A nanobody against the methyltransferase YrrM, followed residue by residue

The target is YrrM, a putative O-methyltransferase from Bacteroidota; the sequence used may be a single domain of the protein. The binder is a nanobody of 118 residues. Every structure and every outcome below is a computer model's prediction, and none has been tested at the bench. Numbers run sequentially along each chain, so they may differ from the usual antibody schemes.

Target sequence: MPRLLKAVQLETLKRGFTMPSDLQVGSLLRTLVASRPGGRFLELGTGLGLSLSWITEGMDPAASVISIENEQDYASFATELFADNEGVTILYTDGGRWLEQYTGPPFDLIFADTWPGKYNHLNEALALVKPGGFYVIDDMLPQPNWPEGHAERAKNLLHTLTSHDQFYVTNLAWSTGVVIAVKQSTAGFKSPWSSSGRDETE

Starting nanobody: EVQLQESGGGLVQAGGSLRLSCAASGSIRSNNAMGWYRQAPGKQREVVAVITSRGIALYVDSVKGRFTISRDNAKNTVYLQMNSLKPEDTAVYYCNVFNIRILLLGEWGKGTLVTVSS

Structure prediction before any mutation:
């Protein structure tokens, strides 16, 4: 993990008492997770466990979450904080490599809070979303701590998501900038309105 | 609700050492983190170090190797041993408890002033 990303995660903790936007995104995650009883959840970027705590608040006893962190200190820290929660698995590993190698069941919600699954390996992450499931990202509006060129990266990511033919995407100008994407549950189904215009050669 | 009381600050020459203490009381989960924060004049409050109940510690880069965070779980007390102090360490130092369940730090105390003279 880049040193800059580690510093940004520590800065987020520093601002925790004065940043109501972290509470807003956390509350959203808890709400969406609660809508998926017994669901399987994925977090890319555990950090210190802030978003994970909101996710676990939304989970019922049958639900589970995998949370990926590539910084050993952060992974160890969060693992201790969640040690008594049987539904939580924290893996110390590289997010991109994990996404390339994962062959298990898909997820009801994926929250991407690091570069793997967001600014790289996006297609791998999107492929792991169940039909009707969620892909959620934040930090899509300009922030004071954005590195040079990051505005262009965020713009390109939003374009890729909104043009994706398997997802319905809503971009919220709310909190730090939140994008909610839902994988179409009707792949292969055509609405009555579109099926009558299929064959132009007739 | 968590109440915090910091102590151990003072005036020290550059290169010197101080040990800060902070007692926490109120509703604290066993699997929490406690931390030290500081605010220099005209600047925002920043994290210095955090520690879990089992002793996993994290430090900002500017204090790594100079500061050591520790805690006494029986007393709900966190400590900061500050060695090789520099003038840029001058700040009011605060502690807090990171309550993972509600995603909030406890209420800030008055802090303890550390002044490092050159």
């Amino acid at each position: 993990m880049p040193r800059l990303l580690k510093a940004v995660q520590l800065e987020t903790l520093k601002r925790g008492f004065t940043m109501p936007s972290d509470l807003q995104v956390g509350s959203l995650l808890r709400t969406l997770v609660a809508s998926r009883p017994g669901g399987r959840f994925l977090e890319l970027g555990t950090g210190l466990g802030l978003s994970l705590s909101w996710i676990t608040e939304g989970m019922d006893p049958a639900a589970s979450v995998i949370s990926i962190e590539n910084e050993q200190d952060y992974a160890s820290f969060a693992t201790e904080l969640f040690a008594d929660n049987e539904g939580v698995t924290i893996l110390y590993t590289d997010g991109g490599r994990w996404l390339e190698q994962y062959t298990g069941p898909p997820f009801d919600l994926i929250f991407a809070d690091t570069w793997p699954g967001k600014y790289n390996h996006l297609n791998e992450a999107l492929a792991l979303v169940k039909p009707g499931g969620f892909y959620v990202i934040d930090d899509m509006l300009p922030q004071p701590n954005w590195p040079e060129g990051h505005a262009e990266r965020a713009k390109n990511l939003l374009h890729t998501l909104t043009s994706h033919d398997q997802f319905y995407v809503t971009n919220l100008a709310w909190s730090t900038g939140v994008v909610i994407a839902v994988k179409q549950s009707t792949a292969g189904f055509k609405s009555p309105w579109s099926s009558s215009g299929r064959d132009e050669t007739e | 609700e968590v109440q915090l009381q910091e102590s151990g600050g003072g005036l020290v020459q550059a290169g010197g050492s101080l040990r800060l203490s902070c007692a926490a009381s109120g509703s604290i989960r066993s699997n929490n983190a406690m931390g030290w924060y500081r605010q220099a004049p005209g600047k925002q409050r920043e994290v210095v170090a955090v520690i879990t109940s089992r002793g996993i510690a994290l430090y900002v880069d500017s204090v790594k190797g100079r500061f050591t965070i520790s805690r006494d779980n029986a007393k709900n007390t966190v400590y900061l041993q500050m060695n090789s102090l520099k003038p840029e360490d001058t700040a009011v130092y605060y502690c807090n408890v990171f309550n993972i369940r509600i995603l909030l730090l406890g209420e800030w105390g008055k802090g303890t002033l550390v002044t490092v003279s050159s």

The starting design sits across a patch of the target that mixes greasy and acidic surface. The binder's second loop, CDR2, does much of the work. Its Val50, Thr52, Ile56 and Leu58 all lie against the target's Phe77, Leu58 also reaches the target's Asp73 and Tyr74, and Thr52, Ser53 and Arg54 form hydrogen bonds with the target's Glu80. In CDR1, Ala33 touches Phe77, while Asn31 bonds to Asp84 and to the backbone of Leu81. In CDR3, Phe98 and Leu103 rest on the target's Leu50, and Ile100 meets Phe82 and bonds through its backbone to Ser53. Framework residues Glu46 and Val47 lie near the target's Lys14. This design is the first template, the version on which each change is tried.

Trial 1 changes leucine 58 to isoleucine, in CDR2. Predicted affinity is essentially unchanged, and the template stays as it was. Both side chains touch the target's Asp73, Tyr74 and Phe77, although the modelled pose shifts. The likely reason is that the two residues are equally greasy and nearly the same size.

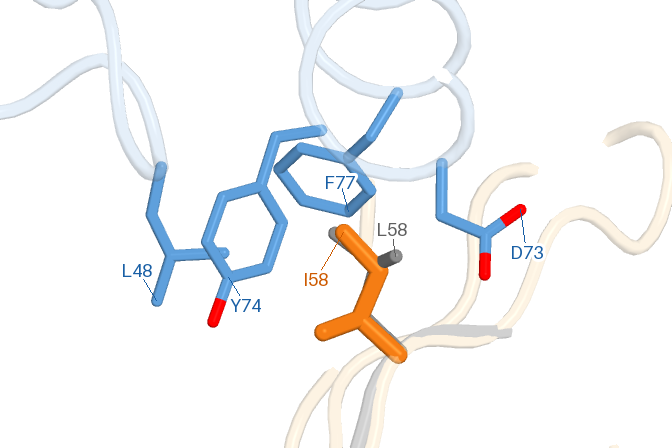
Leucine 58 to isoleucine, old side chain in gray and new in orange, with the target's Leu48, Asp73, Tyr74 and Phe77 in blue. In every panel, a dashed line is a polar contact in that particular model; some don't hold up in repeat predictions, and the text doesn't count them.

Trial 2 makes two changes to the template, alanine 33 to isoleucine in CDR1 and valine 50 to proline at the start of CDR2. The pair comes out ahead in the prediction and becomes the new template. Ala33 touched only the target's Phe77; Ile33 reaches Leu81 as well. Pro50 keeps Phe77 and adds Leu13. The pose shifts too, and Arg54 gains a salt bridge with the target's Asp84. Broader greasy contact probably helps, but the trial cannot say which change matters more.

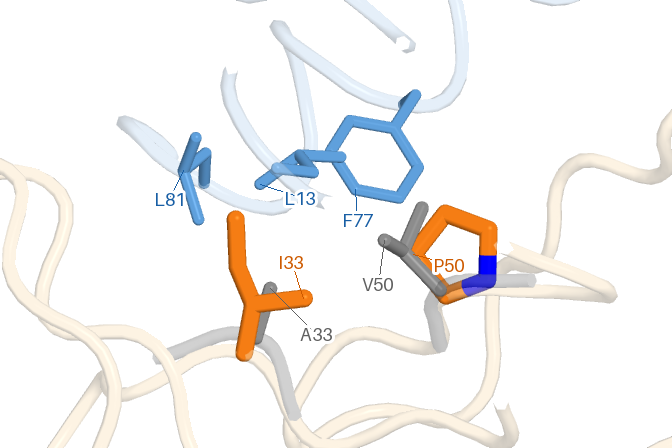
Alanine 33 to isoleucine and valine 50 to proline, with the target's Leu13, Phe77 and Leu81.

Trial 3 changes leucine 103 to glutamine, in CDR3. The variant outperforms the template in silico and replaces it. Leu103 lay against the target's Thr18 and Leu50 and paired backbone to backbone with Phe17. Gln103 stays on Leu50, adds Trp54, and uses its side chain to hydrogen-bond to Trp54 and to the backbone of Leu50. A plausible reading is that a polar side chain finds partners here that leucine could not use.

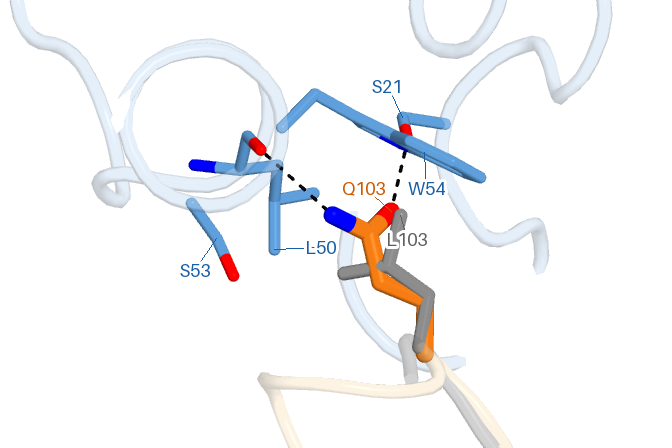
Leucine 103 to glutamine, with the target's Ser21, Leu50, Ser53 and Trp54.

Trial 4 changes isoleucine 56 to alanine, in CDR2. By the model, the variant is more likely to bind, and it becomes the template. The shorter side chain gives up the target's Ser76 but still touches Phe77 and Glu80, and the backbone of residue 56 now hydrogen-bonds to Glu80. Nearby, Thr52 also gains a bond to Glu80. The smaller residue may let this part of the loop settle closer to the acidic side chain.

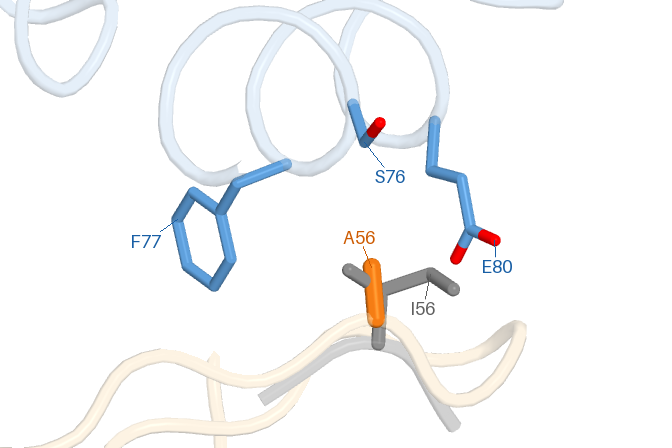
Isoleucine 56 to alanine, with the target's Ser76, Phe77 and Glu80.

Trial 5 combines arginine 54 to lysine, in CDR2, with isoleucine 100 to leucine, in CDR3. Predicted affinity holds level, so the template is kept. Lys54 retains the salt bridge with the target's Asp84 but loses Arg54's contact with Glu80. Leu100 still touches Leu50, Ser53 and Leu81, though its backbone bond to Ser53 is gone. Both swaps conserve character, charge in one case and greasiness in the other, which may be why so little changes.

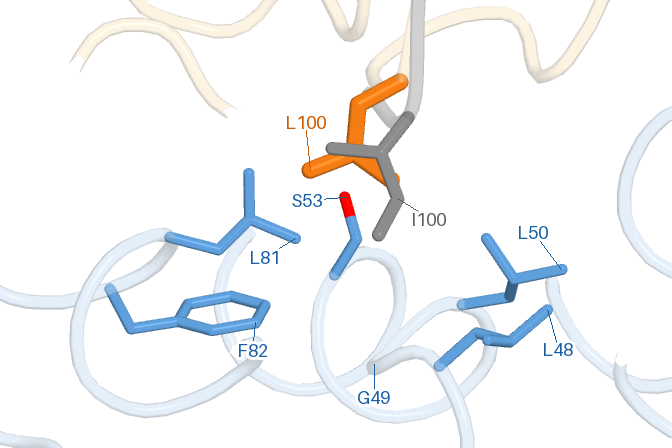
Isoleucine 100 to leucine, with the target's Leu48, Gly49, Leu50, Ser53, Leu81 and Phe82.

Trial 6 makes four changes: arginine 54 to tryptophan and alanine 56 to leucine in CDR2, and isoleucine 100 to threonine and glutamine 103 to arginine in CDR3. Predicted affinity falls sharply, and the template stands. In it, Arg54 pairs with the target's Asp84, Ala56 sits by Phe77 and Glu80, Ile100 lies among Leu50, Ser53 and Leu81, and Gln103 bonds to Trp54 and the backbone of Leu50. The model cannot settle on a reliable placement for the variant, so there are no new contacts to compare. Losing a positive charge beside acidic residues could contribute, but four changes together leave the blame unassigned.

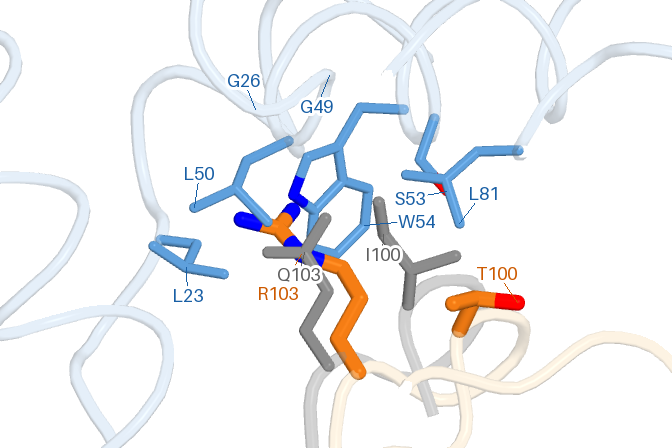
Glutamine 103 to arginine and isoleucine 100 to threonine, the variant laid onto the earlier design's pose, with the target's Leu23, Gly26, Gly49, Leu50, Ser53, Trp54 and Leu81.

Trial 7 also makes four changes: threonine 52 to alanine, serine 53 to arginine and leucine 58 to isoleucine in CDR2, and leucine 105 to isoleucine in CDR3. The combination comes out ahead and is the new template. Ala52 keeps the target's Phe77 and Glu80 in reach but drops threonine's hydrogen bond to Glu80. Ser53 had no steady contact; Arg53 forms a salt bridge with Asp84 and a side-chain bond to the backbone of Glu80. Ile58 touches the same residues as leucine did. Residue 105 moves from Thr18 to Gly16, where it pairs backbone to backbone. The new charge at 53 suits the acidic surface and may help, though nothing here separates it from the other three changes.

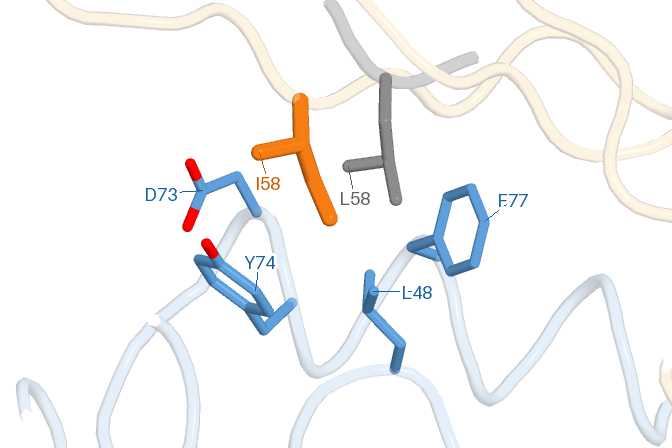
Leucine 58 to isoleucine, with the target's Leu48, Asp73, Tyr74 and Phe77.

Trial 8 changes arginine 54 to phenylalanine and isoleucine 58 to leucine, both in CDR2. The pair underperforms the template in silico, and the template is kept. Phe54 still lies against the target's Glu80 and keeps the backbone bond to it, and Leu58 touches the same three residues as Ile58. The listed contacts therefore explain little. One possibility is that phenylalanine gives up a favorable charge near Glu80.

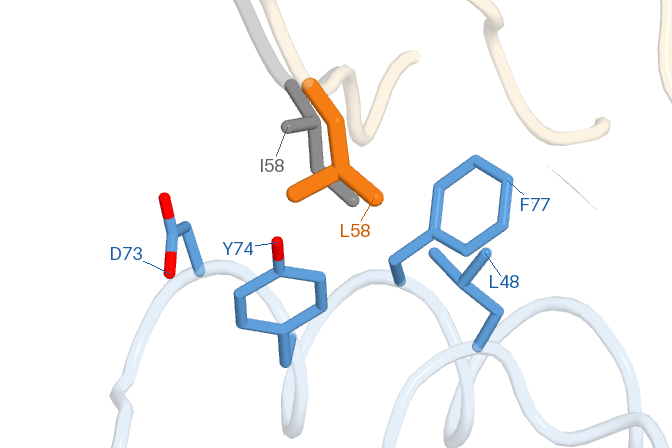
Isoleucine 58 to leucine, with the target's Leu48, Asp73, Tyr74 and Phe77.

Trial 9 changes isoleucine 105 to tryptophan, in CDR3. The variant falls far behind in the prediction, and the template remains. Ile105 sits at the target's Gly16 and pairs with its backbone. Trp105 loses that pairing and lies on Leu13 and Phe17 instead, while the binder's Tyr37 and Pro50 both lose their hold on Leu13. Tryptophan is probably too bulky for this spot.

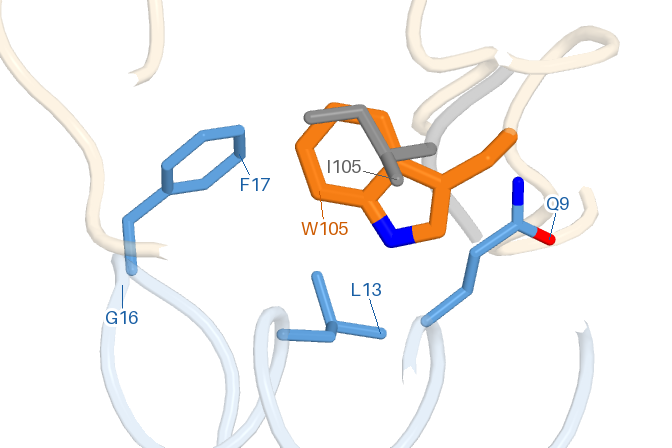
Isoleucine 105 to tryptophan, with the target's Gln9, Leu13, Gly16 and Phe17.

Trial 10 changes isoleucine 33 to glycine in CDR1, alanine 52 to histidine and glycine 55 to phenylalanine in CDR2, and leucine 104 to methionine in CDR3. By the model, this variant is much less likely to bind, and the template is unchanged. There, Ile33 covers the target's Phe77 and Leu81, Ala52 lies by Phe77 and Glu80, Gly55 bonds to Glu80 through its backbone, and Leu104 has only marginal contact with Gly16 and Phe17. The variant has no dependable modelled pose. Glycine at 33 removes a greasy side chain, which may hurt, but the four effects cannot be separated.

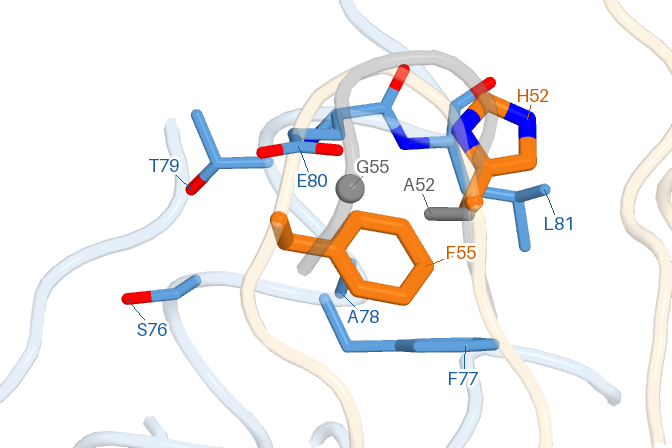
Glycine 55 to phenylalanine and alanine 52 to histidine, the variant laid onto the earlier design's pose, with the target's Ser76, Phe77, Ala78, Thr79, Glu80 and Leu81.

Trial 11 changes phenylalanine 98 to tyrosine, in CDR3. Predicted affinity decreases, and the template stays. Phe98 lies against the target's Thr12, Leu13 and Gly16; Tyr98 keeps Leu13 but trades the others for Phe17 and Leu50. Gln103 meanwhile loses its hydrogen bonds to Thr18. Tyrosine's added polar group may be a poor match for such greasy surroundings.

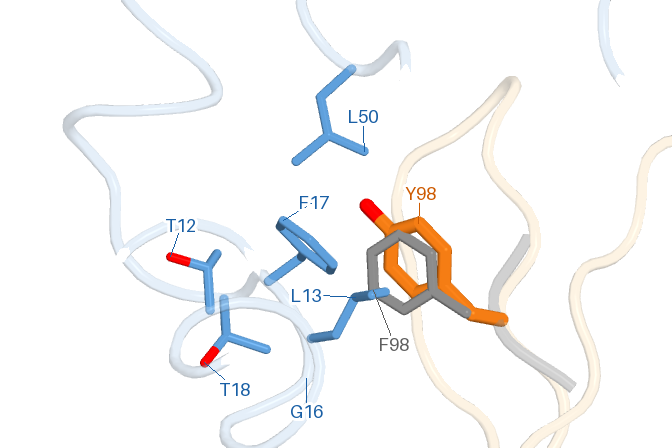
Phenylalanine 98 to tyrosine, with the target's Thr12, Leu13, Gly16, Phe17, Thr18 and Leu50.

Trial 12 changes arginine 54 to glycine, alanine 56 to threonine and isoleucine 58 to leucine in CDR2, and glutamine 103 to glycine in CDR3. Predicted affinity is far lower, and the template holds. Gly54 keeps only its backbone bond to the target's Glu80. Thr56 actually gains a bond to Glu80, and Leu58 adds Leu13. Gln103 had bonded to Thr18, Ser53 and the backbone of Leu50, whereas Gly103 has no steady contact at all. Having no side chain to replace those bonds is a likely part of the loss, but the other changes may share in it.

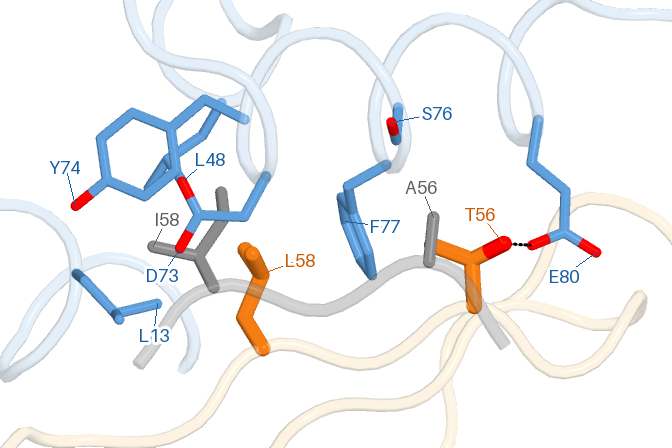
Isoleucine 58 to leucine and alanine 56 to threonine, with the target's Leu13, Leu48, Asp73, Tyr74, Ser76, Phe77 and Glu80.

Trial 13 changes arginine 29 to serine, in CDR1. The variant ranks level with the template, which is retained. Neither residue has a steady contact with the target, so a neutral result is unsurprising, even though a positive charge is lost.

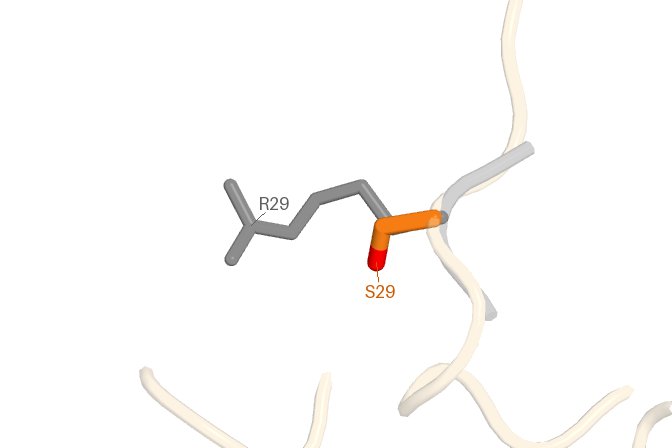
Arginine 29 to serine, with no target residue close enough to be drawn.

Trial 14 changes isoleucine 58 to leucine on its own. It comes out behind in the prediction, and the template is kept. Leu58 still touches the target's Asp73, Tyr74 and Phe77, and Arg54 even gains a salt bridge with Asp84. The contacts do not account for the drop.

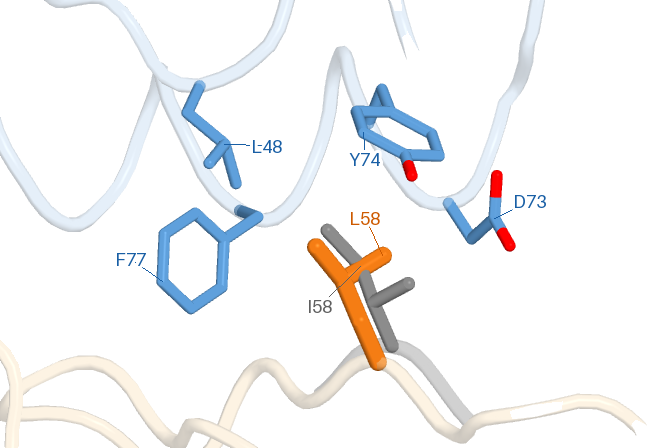
Isoleucine 58 to leucine, with the target's Leu48, Asp73, Tyr74 and Phe77.

Trial 15 changes alanine 52 to threonine, in CDR2. Predicted affinity is lower, and the template stands. Thr52 gains a hydrogen bond to the target's Glu80, but Arg54 loses its backbone bond to that residue, Ala56 loses Ser76 and Tyr37 loses Leu13. The larger side chain may disturb its neighbors by more than its own new bond repays.

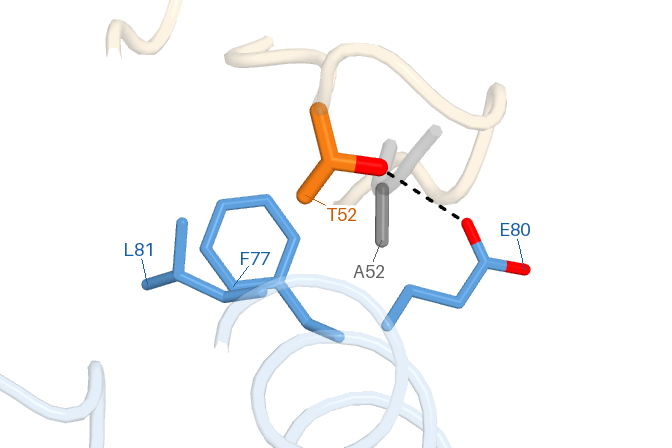
Alanine 52 to threonine, with the target's Phe77, Glu80 and Leu81.

The best design overall is thus the one that emerged from trial 7. It is predicted to bind far better than the starting nanobody, and its modelled interface is confident.

Final nanobody: EVQLQESGGGLVQAGGSLRLSCAASGSIRSNNIMGWYRQAPGKQREVVAPIARRGAAIYVDSVKGRFTISRDNAKNTVYLQMNSLKPEDTAVYYCNVFNIRIQLIGEWGKGTLVTVSS

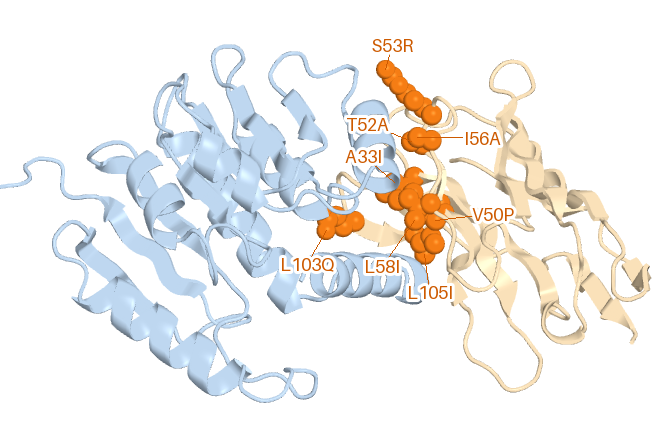
The whole final complex, target in pale blue and binder in pale orange, with the side chains that differ from the start as orange spheres.

Taken together, the predictions favor a binder that covers the target's greasy patch with compact side chains and meets its acidic edge with positive charge. Around Phe77, they favor isoleucine at 33 and proline at 50, though these were only gained together. Small alanine does well at 52 and 56: threonine at 52 lowers the prediction by itself, and trimming isoleucine 56 raises it by itself. At 58, isoleucine and leucine are level in the starting design, but isoleucine is preferred in the final one, so the best choice depends on its surroundings.

Near Glu80 and Asp84, arginine at 53 and a positive residue at 54 look suitable, although neither was tested alone. In CDR3, a greasy residue at 100 fits beside Leu50 and Leu81, with isoleucine and leucine apparently interchangeable. Phenylalanine is favored over tyrosine at 98. Position 103 wants glutamine, whose polar side chain serves better than leucine's; arginine and glycine appear there only in poor combinations. At 105, isoleucine is acceptable and tryptophan is best avoided. More broadly, the predictions advise against bulky aromatic residues at tight positions and against trusting one new hydrogen bond to make up for contacts lost around it.